# Fitting a minibinder to general transcription factor II-I

The target was a segment of general transcription factor II-I: GSSGSSGDDNERLSKVEKARQLREQVNDLFSRKFGEAIGMGFPVKVPYRKITINPGCVVVDGMPPGVSFKAPSYLEISSMRRILDSAEFIKFTVIRPFPGLVINNQLVSGPSSG

The starting design was a helical minibinder of 76 residues: GEEEEDLPDEALKARYEKLKKIVEKKFKKLKKKKGGKLTSKEKSKFADEIIDKYAPKVPEKYEMDFGDILFEIREQ

Here is the predicted structure of the unmutated complex.
């Protein structure tokens, strides 16, 4: 028997859980690639709205044909699967920083030494 | 400057539920206008319009829930 074979909503819950898993995986992928693009050695939270409203500042390459860049919560399952299949080709390029973007090789937080 | 971080959980939930009702009402009206069924293209167009107009207003803690609503619409 498959897990969750009981209950009327089992198939619906499984689809929602799959969608949430894909959203997490795509978000992790984008965070890793974005972190690389801004010079970090670790994944960095992607500012999806700022990238979307500033299309000349950060460019996303390697997206599957017909798939628009947006927050994973709003992507279709088929689009997320295609993104994950093309993960090696996903690349963020910072053309020009926008306000609130950090581009240092390393972010140092602490008191000022001056 | 948005004030969403200062609101109590009940106020954020109320704001989200108001948005949810608006989307559900708009979808119901669209279905009625189209005779009760929509093509996959029409559902995707509706979802994209809702995202463009309302996603910026959704509290961050409800972003995944809002995505679930759009997912459900696309699956119908």
């Amino acid at each position: 028997g498959s897990s969750g074979s009981s209950g009327d909503d089992n198939e619906r819950l499984s689809k929602v859980e799959k969608a949430r898993q894909l959203r997490e995986q795509v978000n992790d992928l984008f965070s890793r690639k974005f972190g690389e693009a801004i010079g970090m050695g670790f994944p960095v939270k992607v500012p999806y709205r700022k990238i979307t409203i500033n299309p000349g500042c950060v460019v996303v390459d390697g997206m599957p044909p017909g798939v628009s860049f947006k927050a994973p919560s709003y992507l279709e399952i088929s689009s997320m699967r295609r993104i994950l299949d093309s993960a090696e080709f996903i690349k963020f390029t910072v053309i020009r920083p926008f306000p609130g973007l950090v581009i240092n090789n390393q972010l140092v937080s602490g008191p000022s030494s001056g | 400057g948005e004030e969403e971080e200062d609101l109590p959980d009940e106020a954020l939930k109320a704001r989200y539920e108001k948005l949810k009702k608006i989307v559900e009402k708009k979808f119901k009206k669209l279905k009625k206008k189209k005779g009760g069924k929509l093509t996959s293209k029409e559902k995707s167009k509706f979802a994209d319009e809702i995202i463009d107009k309302y996603a910026p207003k959704v509290p961050e803690k409800y972003e995944m829930d809002f995505g679930d609503i759009l997912f459900e619409i696309r699956e119908q």

All structures and binding effects here were computed, and would need confirming by experiment.

The binder lay against the target with its second and third helices. Its I51, A55, E63, F66 and L70 surrounded target Y74, and its F71 rested on target K15, V16 and I77. Binder D65 paired with target R20, and D68 with R20 and R23. Further salt bridges joined binder D48, E60, R74 and E75 to target K70, K45, E76 and K15, respectively.

Each mutant of the binder was made from, and compared with, the best design so far, called the incumbent.

## E63W/R74H

E63W/R74H was predicted to bind worse than the starting design. In the third helix, W63 reached target Y48, A71 and S73 as well as Y74. The shorter H74, however, made no lasting contact, whereas arginine had bound target E76 and the backbone of Y74. That loss may have outweighed the tryptophan's gains.

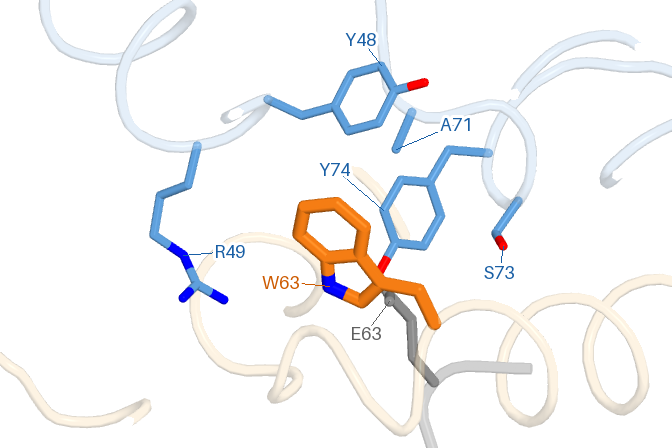
E63W near target Y48, R49, A71, S73 and Y74, with the old side chain gray, the new one orange and target residues blue. Only one of the repeated predictions is pictured each time, with dashes for its possible hydrogen bonds; the discussion ignores those that don't recur across predictions.

## D48F/A55V/L70I

The calculation disfavored D48F/A55V/L70I. It could not place the binder reliably, so the new contacts were unknown. F48 removed the charge that had paired with target K70, while V55 and I70 introduced β-branched side chains, which may have fitted poorly around target Y74.

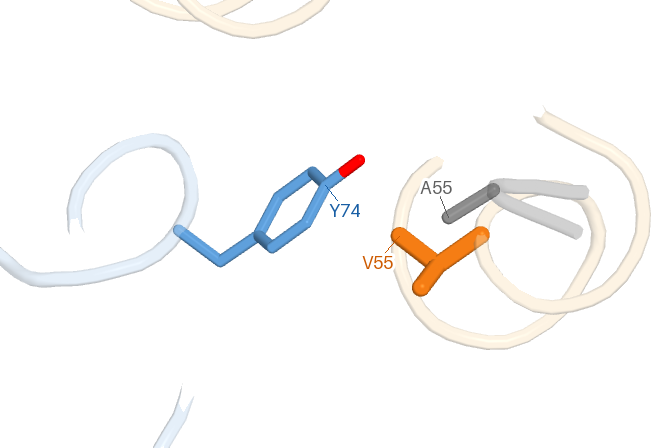
A55V beside target Y74.

## S44R/E63Y/G67W

S44R/E63Y/G67W was predicted to diminish binding greatly, and no dependable complex emerged. Binder S44 had only grazed target E76, and E63 had lain against target Y74. The backbone of G67 had hydrogen-bonded to target R23, a close approach that perhaps left no room for tryptophan.

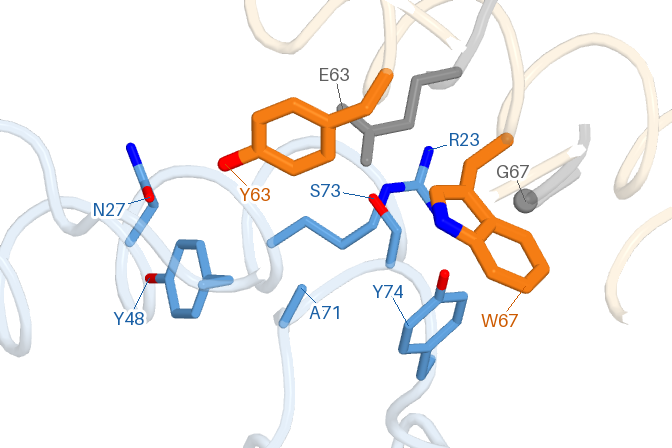
G67W and E63Y with target R23, N27, Y48, A71, S73 and Y74.

## E60W/E63H/R74E

Weaker binding was predicted for E60W/E63H/R74E, whose position on the target was uncertain. The mutations removed the binder's salt-bridge partners for target K45 and E76 and altered a neighbor of target Y74. A glutamate at 74 might also have repelled target E76.

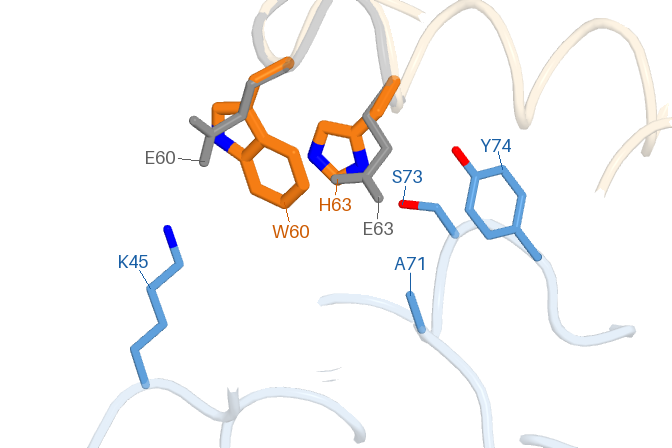
E60W and E63H, laid onto the earlier design's pose, with target K45, A71, S73 and Y74.

## E63M/F66L/F71M

E63M/F66L/F71M was disfavored by the calculation. Binder E63 and F66 had bordered target Y74, and F71 had covered target K15, V16 and I77. All three became aliphatic, but without a trustworthy model of the complex, contacts could not explain the decline.

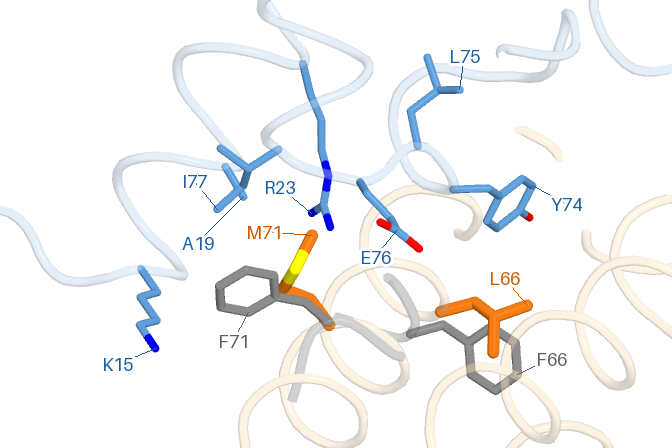
F71M and F66L with target K15, A19, R23, Y74, L75, E76 and I77.

## P56L/F66H

P56L/F66H was predicted to boost binding and became the incumbent. In the second helix, proline had scarcely reached target R49, whereas leucine packed against it, plausibly using the arginine's nonpolar stem. H66 kept a ring against target Y74. Binder E63 and R74 also gained hydrogen bonds involving backbone, and M64 shifted from target R20 toward E24, so no single change could be credited.

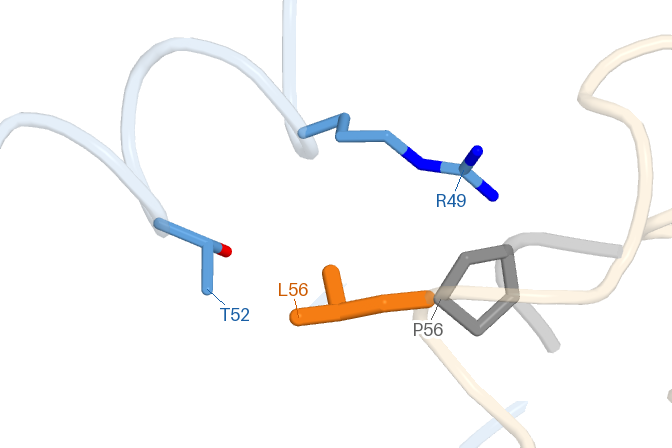
P56L beside target R49 and T52.

## A55L/E60Y/D68Q

The calculation strongly disfavored A55L/E60Y/D68Q and found no convincing binding arrangement. Binder A55 had touched target R49 and Y74, E60 had paired with K45, and D68 with both R20 and R23. Removing two negative charges opposite these basic residues was a likely cost.

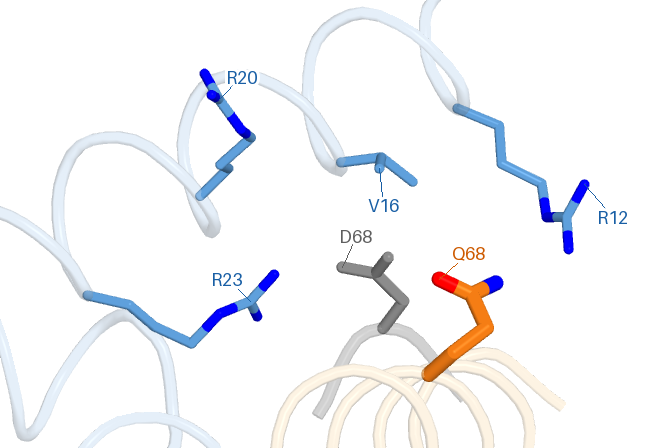
D68Q with target R12, V16, R20 and R23.

## M64E/H66F/F71E

M64E/H66F/F71E was predicted to bind better, and all three mutations were carried forward. Methionine had lain against target R23 and E24; E64 instead formed salt bridges with R20 and R23, adding a third acid at this arginine pair. The restored F66 stayed on target Y74. E71 kept only target I77 of the phenylalanine's partners, though its charge may have suited the basic surroundings.

Elsewhere, binder S44 engaged target E76, D48 regained K70 and L56 reached I53, while E60 lost its salt bridge to K45.

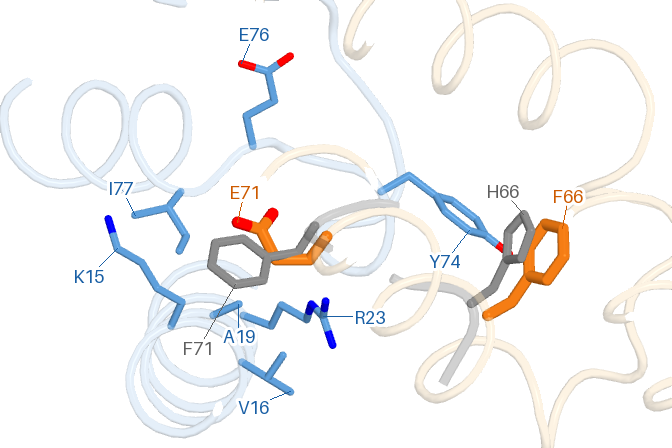
F71E and H66F with target K15, V16, A19, R23, Y74, E76 and I77.

## D48E/L56R/E71D

D48E/L56R/E71D was predicted to bind much worse. E48 preserved the salt bridge to target K70, but R56 gave up the leucine's hold on target R49 and I53, perhaps through repulsion between arginines. D71 left target I77 to pair with R23, which binder E64 lost, and binder L70 came away from target Y74. The new salt bridge thus seemed merely to replace an existing one.

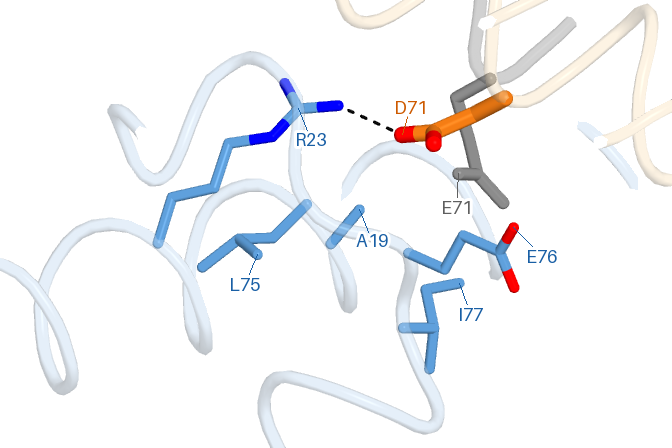
E71D with target A19, R23, L75, E76 and I77.

## L38A/K43R/E75S

The calculation favored L38A/K43R/E75S, making it the incumbent. Neither loop position 38 nor position 43 in the second helix had a stable target contact before or after. Near the binder's C-terminus, E75 had leaned on target K15, whereas the smaller S75 touched R12. These modest differences did not explain the gain.

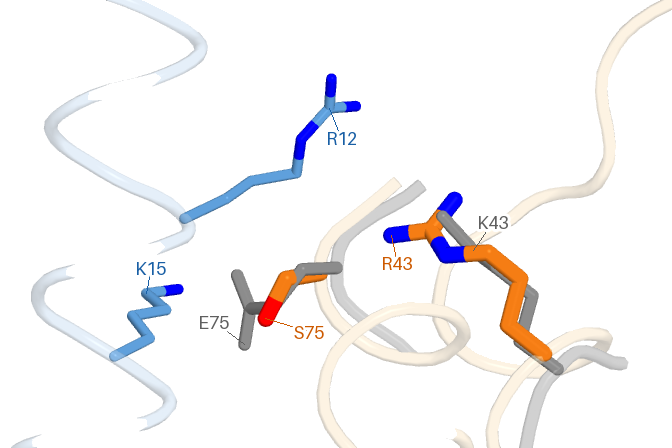
E75S and K43R, shown with target R12 and K15.

## D48K/E60A/E71I

D48K/E60A/E71I was predicted to diminish binding. K48 lost the salt bridge to target K70, and A60 no longer reached target R49. I71 kept target V16 and A19 but exchanged I77 for K15. Binder S44, A55 and D65 also lost polar contacts. Removing three acids and adding a lysine probably suited this largely positive surface poorly.

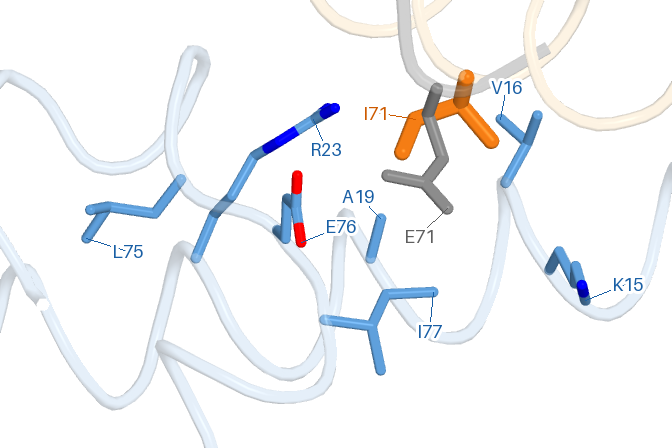
E71I with target K15, V16, A19, R23, L75, E76 and I77.

## G1S/S44R/D48Q

Predicted binding was essentially unchanged by G1S/S44R/D48Q, so the incumbent stayed. Position 1 remained clear of the target. R44 rested on target E76 in place of the serine's hydrogen bond, and Q48 hydrogen-bonded to target K70, suggesting that a neutral polar group could serve there. Binder D65 and R74 lost their salt bridges without an evident net penalty.

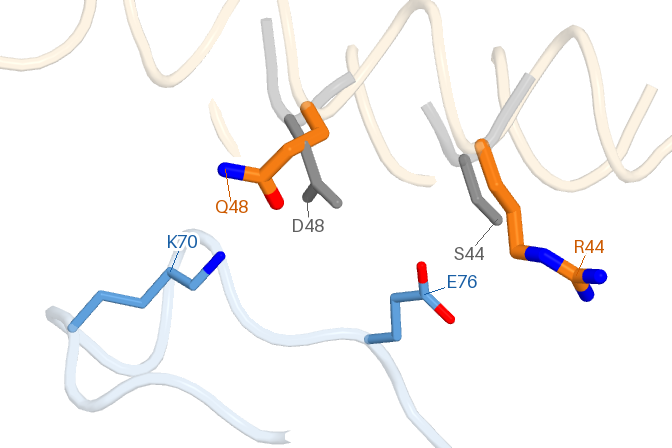
D48Q and S44R with target K70 and E76.

## E24L/S44R/E72L

The calculation neither favored nor disfavored E24L/S44R/E72L, and it was not kept. Position 24, in the first helix, stayed outside the interface. L72 packed against target R12 and V16, which glutamate had only brushed. R44 formed a salt bridge with target E76, but binder R74 lost its own, and E60 and D65 also lost contacts. Gains and losses apparently balanced.

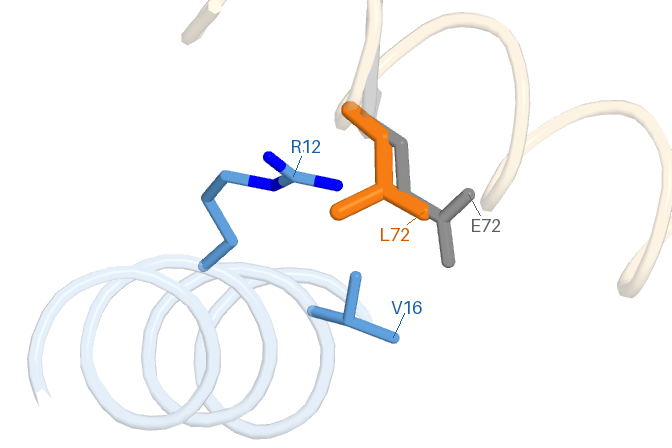
E72L beside target R12 and V16.

## D65S/E71K/E72A

A large drop in binding was predicted for D65S/E71K/E72A. S65 lost the salt bridge to target R20, K71 only skimmed target V16 and A19, and A72 made no persistent contact. The hydrogen bond between binder G67 and target R23 vanished too. Since earlier mutants had tolerated losing the D65 bridge, the broader shift toward positive charge was a likelier cause.

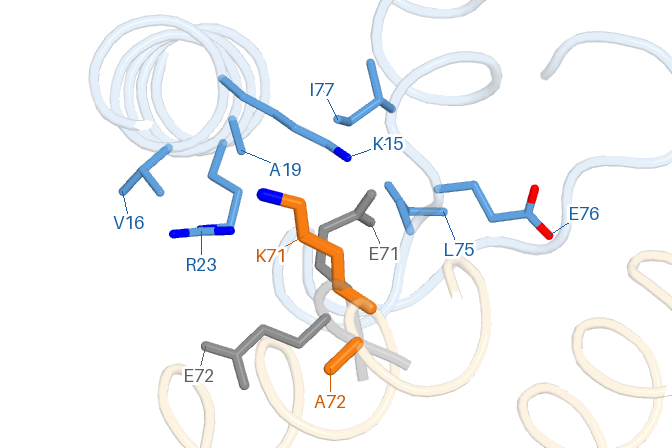
E71K and E72A with target K15, V16, A19, R23, L75, E76 and I77.

## A55M/F66M/E72D

A55M/F66M/E72D was predicted to bind about as well as the incumbent, which remained in place. Both methionines packed against target Y74, suggesting that flexible nonpolar chains could substitute there. D72 paired with target R12, which binder Q76 also reached, but hydrogen bonds from binder positions 55 and 44 to target R49 and E76, respectively, were lost.

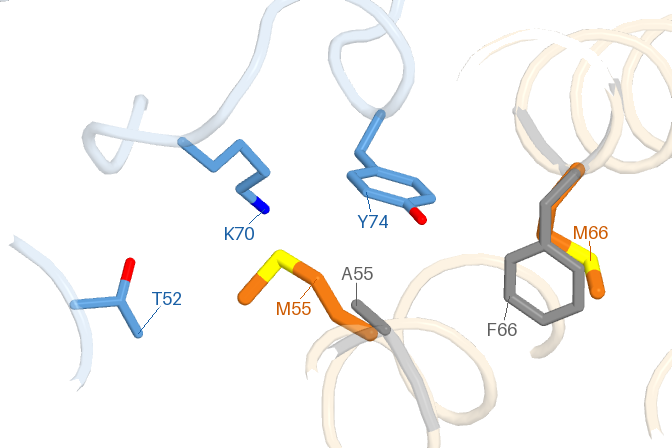
A55M and F66M with target T52, K70 and Y74.

## V58E/E63M

V58E/E63M was heavily disfavored by the calculation. In the loop before the third helix, E58 retained the valine's backbone hydrogen bond to target R49. M63 added target A71 and S73 to its Y74 contact, while binder E64 stopped packing on target R20. So small a change in contacts did not account for the decline.

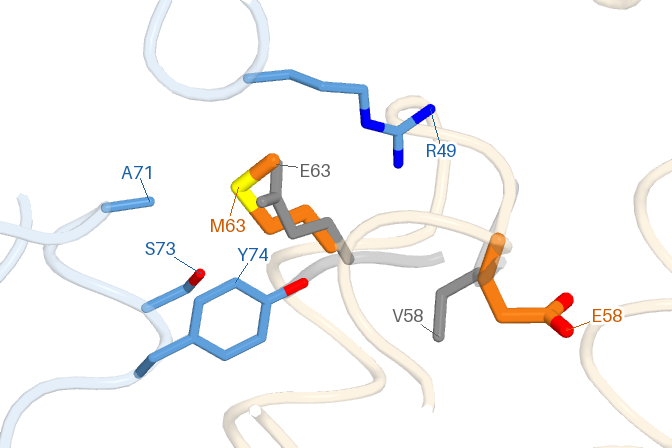
E63M and V58E with target R49, A71, S73 and Y74.

## What the target wants from a binder

The best design carried L38A/K43R/P56L/M64E/F71E/E75S. It was predicted to bind far better than the starting design, with a confidently modelled interface.

Its sequence was: GEEEEDLPDEALKARYEKLKKIVEKKFKKLKKKKGGKATSKERSKFADEIIDKYALKVPEKYEEDFGDILEEIRSQ

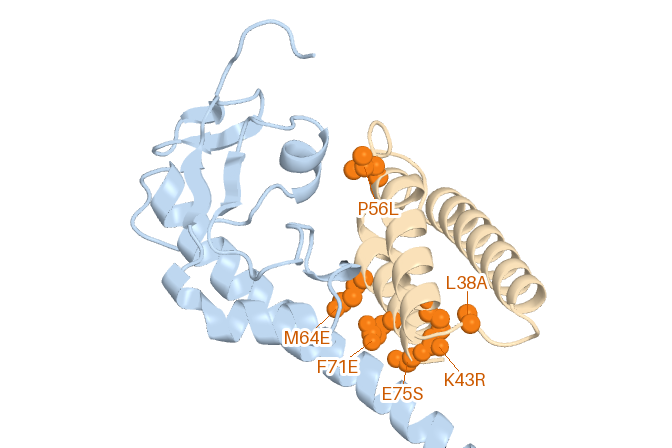
The final complex, with the target pale blue, the binder pale orange and side chains that differ from the start as orange spheres.

Because mutations came in groups, preferences at single positions remained inferences. The predictions favored an acidic third helix, with binder E64, D65 and D68 facing target R20 and R23, and E71 lying against target V16, A19 and I77. They also favored a largely nonpolar cradle for target Y74, built from binder I51, A55, F66 and L70 and edged by E63. Methionines at 55 and 66 were tolerated together, as was histidine at 66 alongside L56.

That leucine packed on target R49, T52 and I53, while binder positions 55, 56 and 58 held R49 through backbone hydrogen bonds. Across the tyrosine, the predictions favored keeping binder R74 near target E76 and a polar partner, aspartate or glutamine, at 48 for target K70.

The disfavored combinations suggested avoiding positive charge at binder positions 48, 56 and 71, bulk at G67 and loss of the acid at 68. Every mutant replacing E60 or E63 was also predicted to bind worse, even when the new side chain at 63 touched more of the target.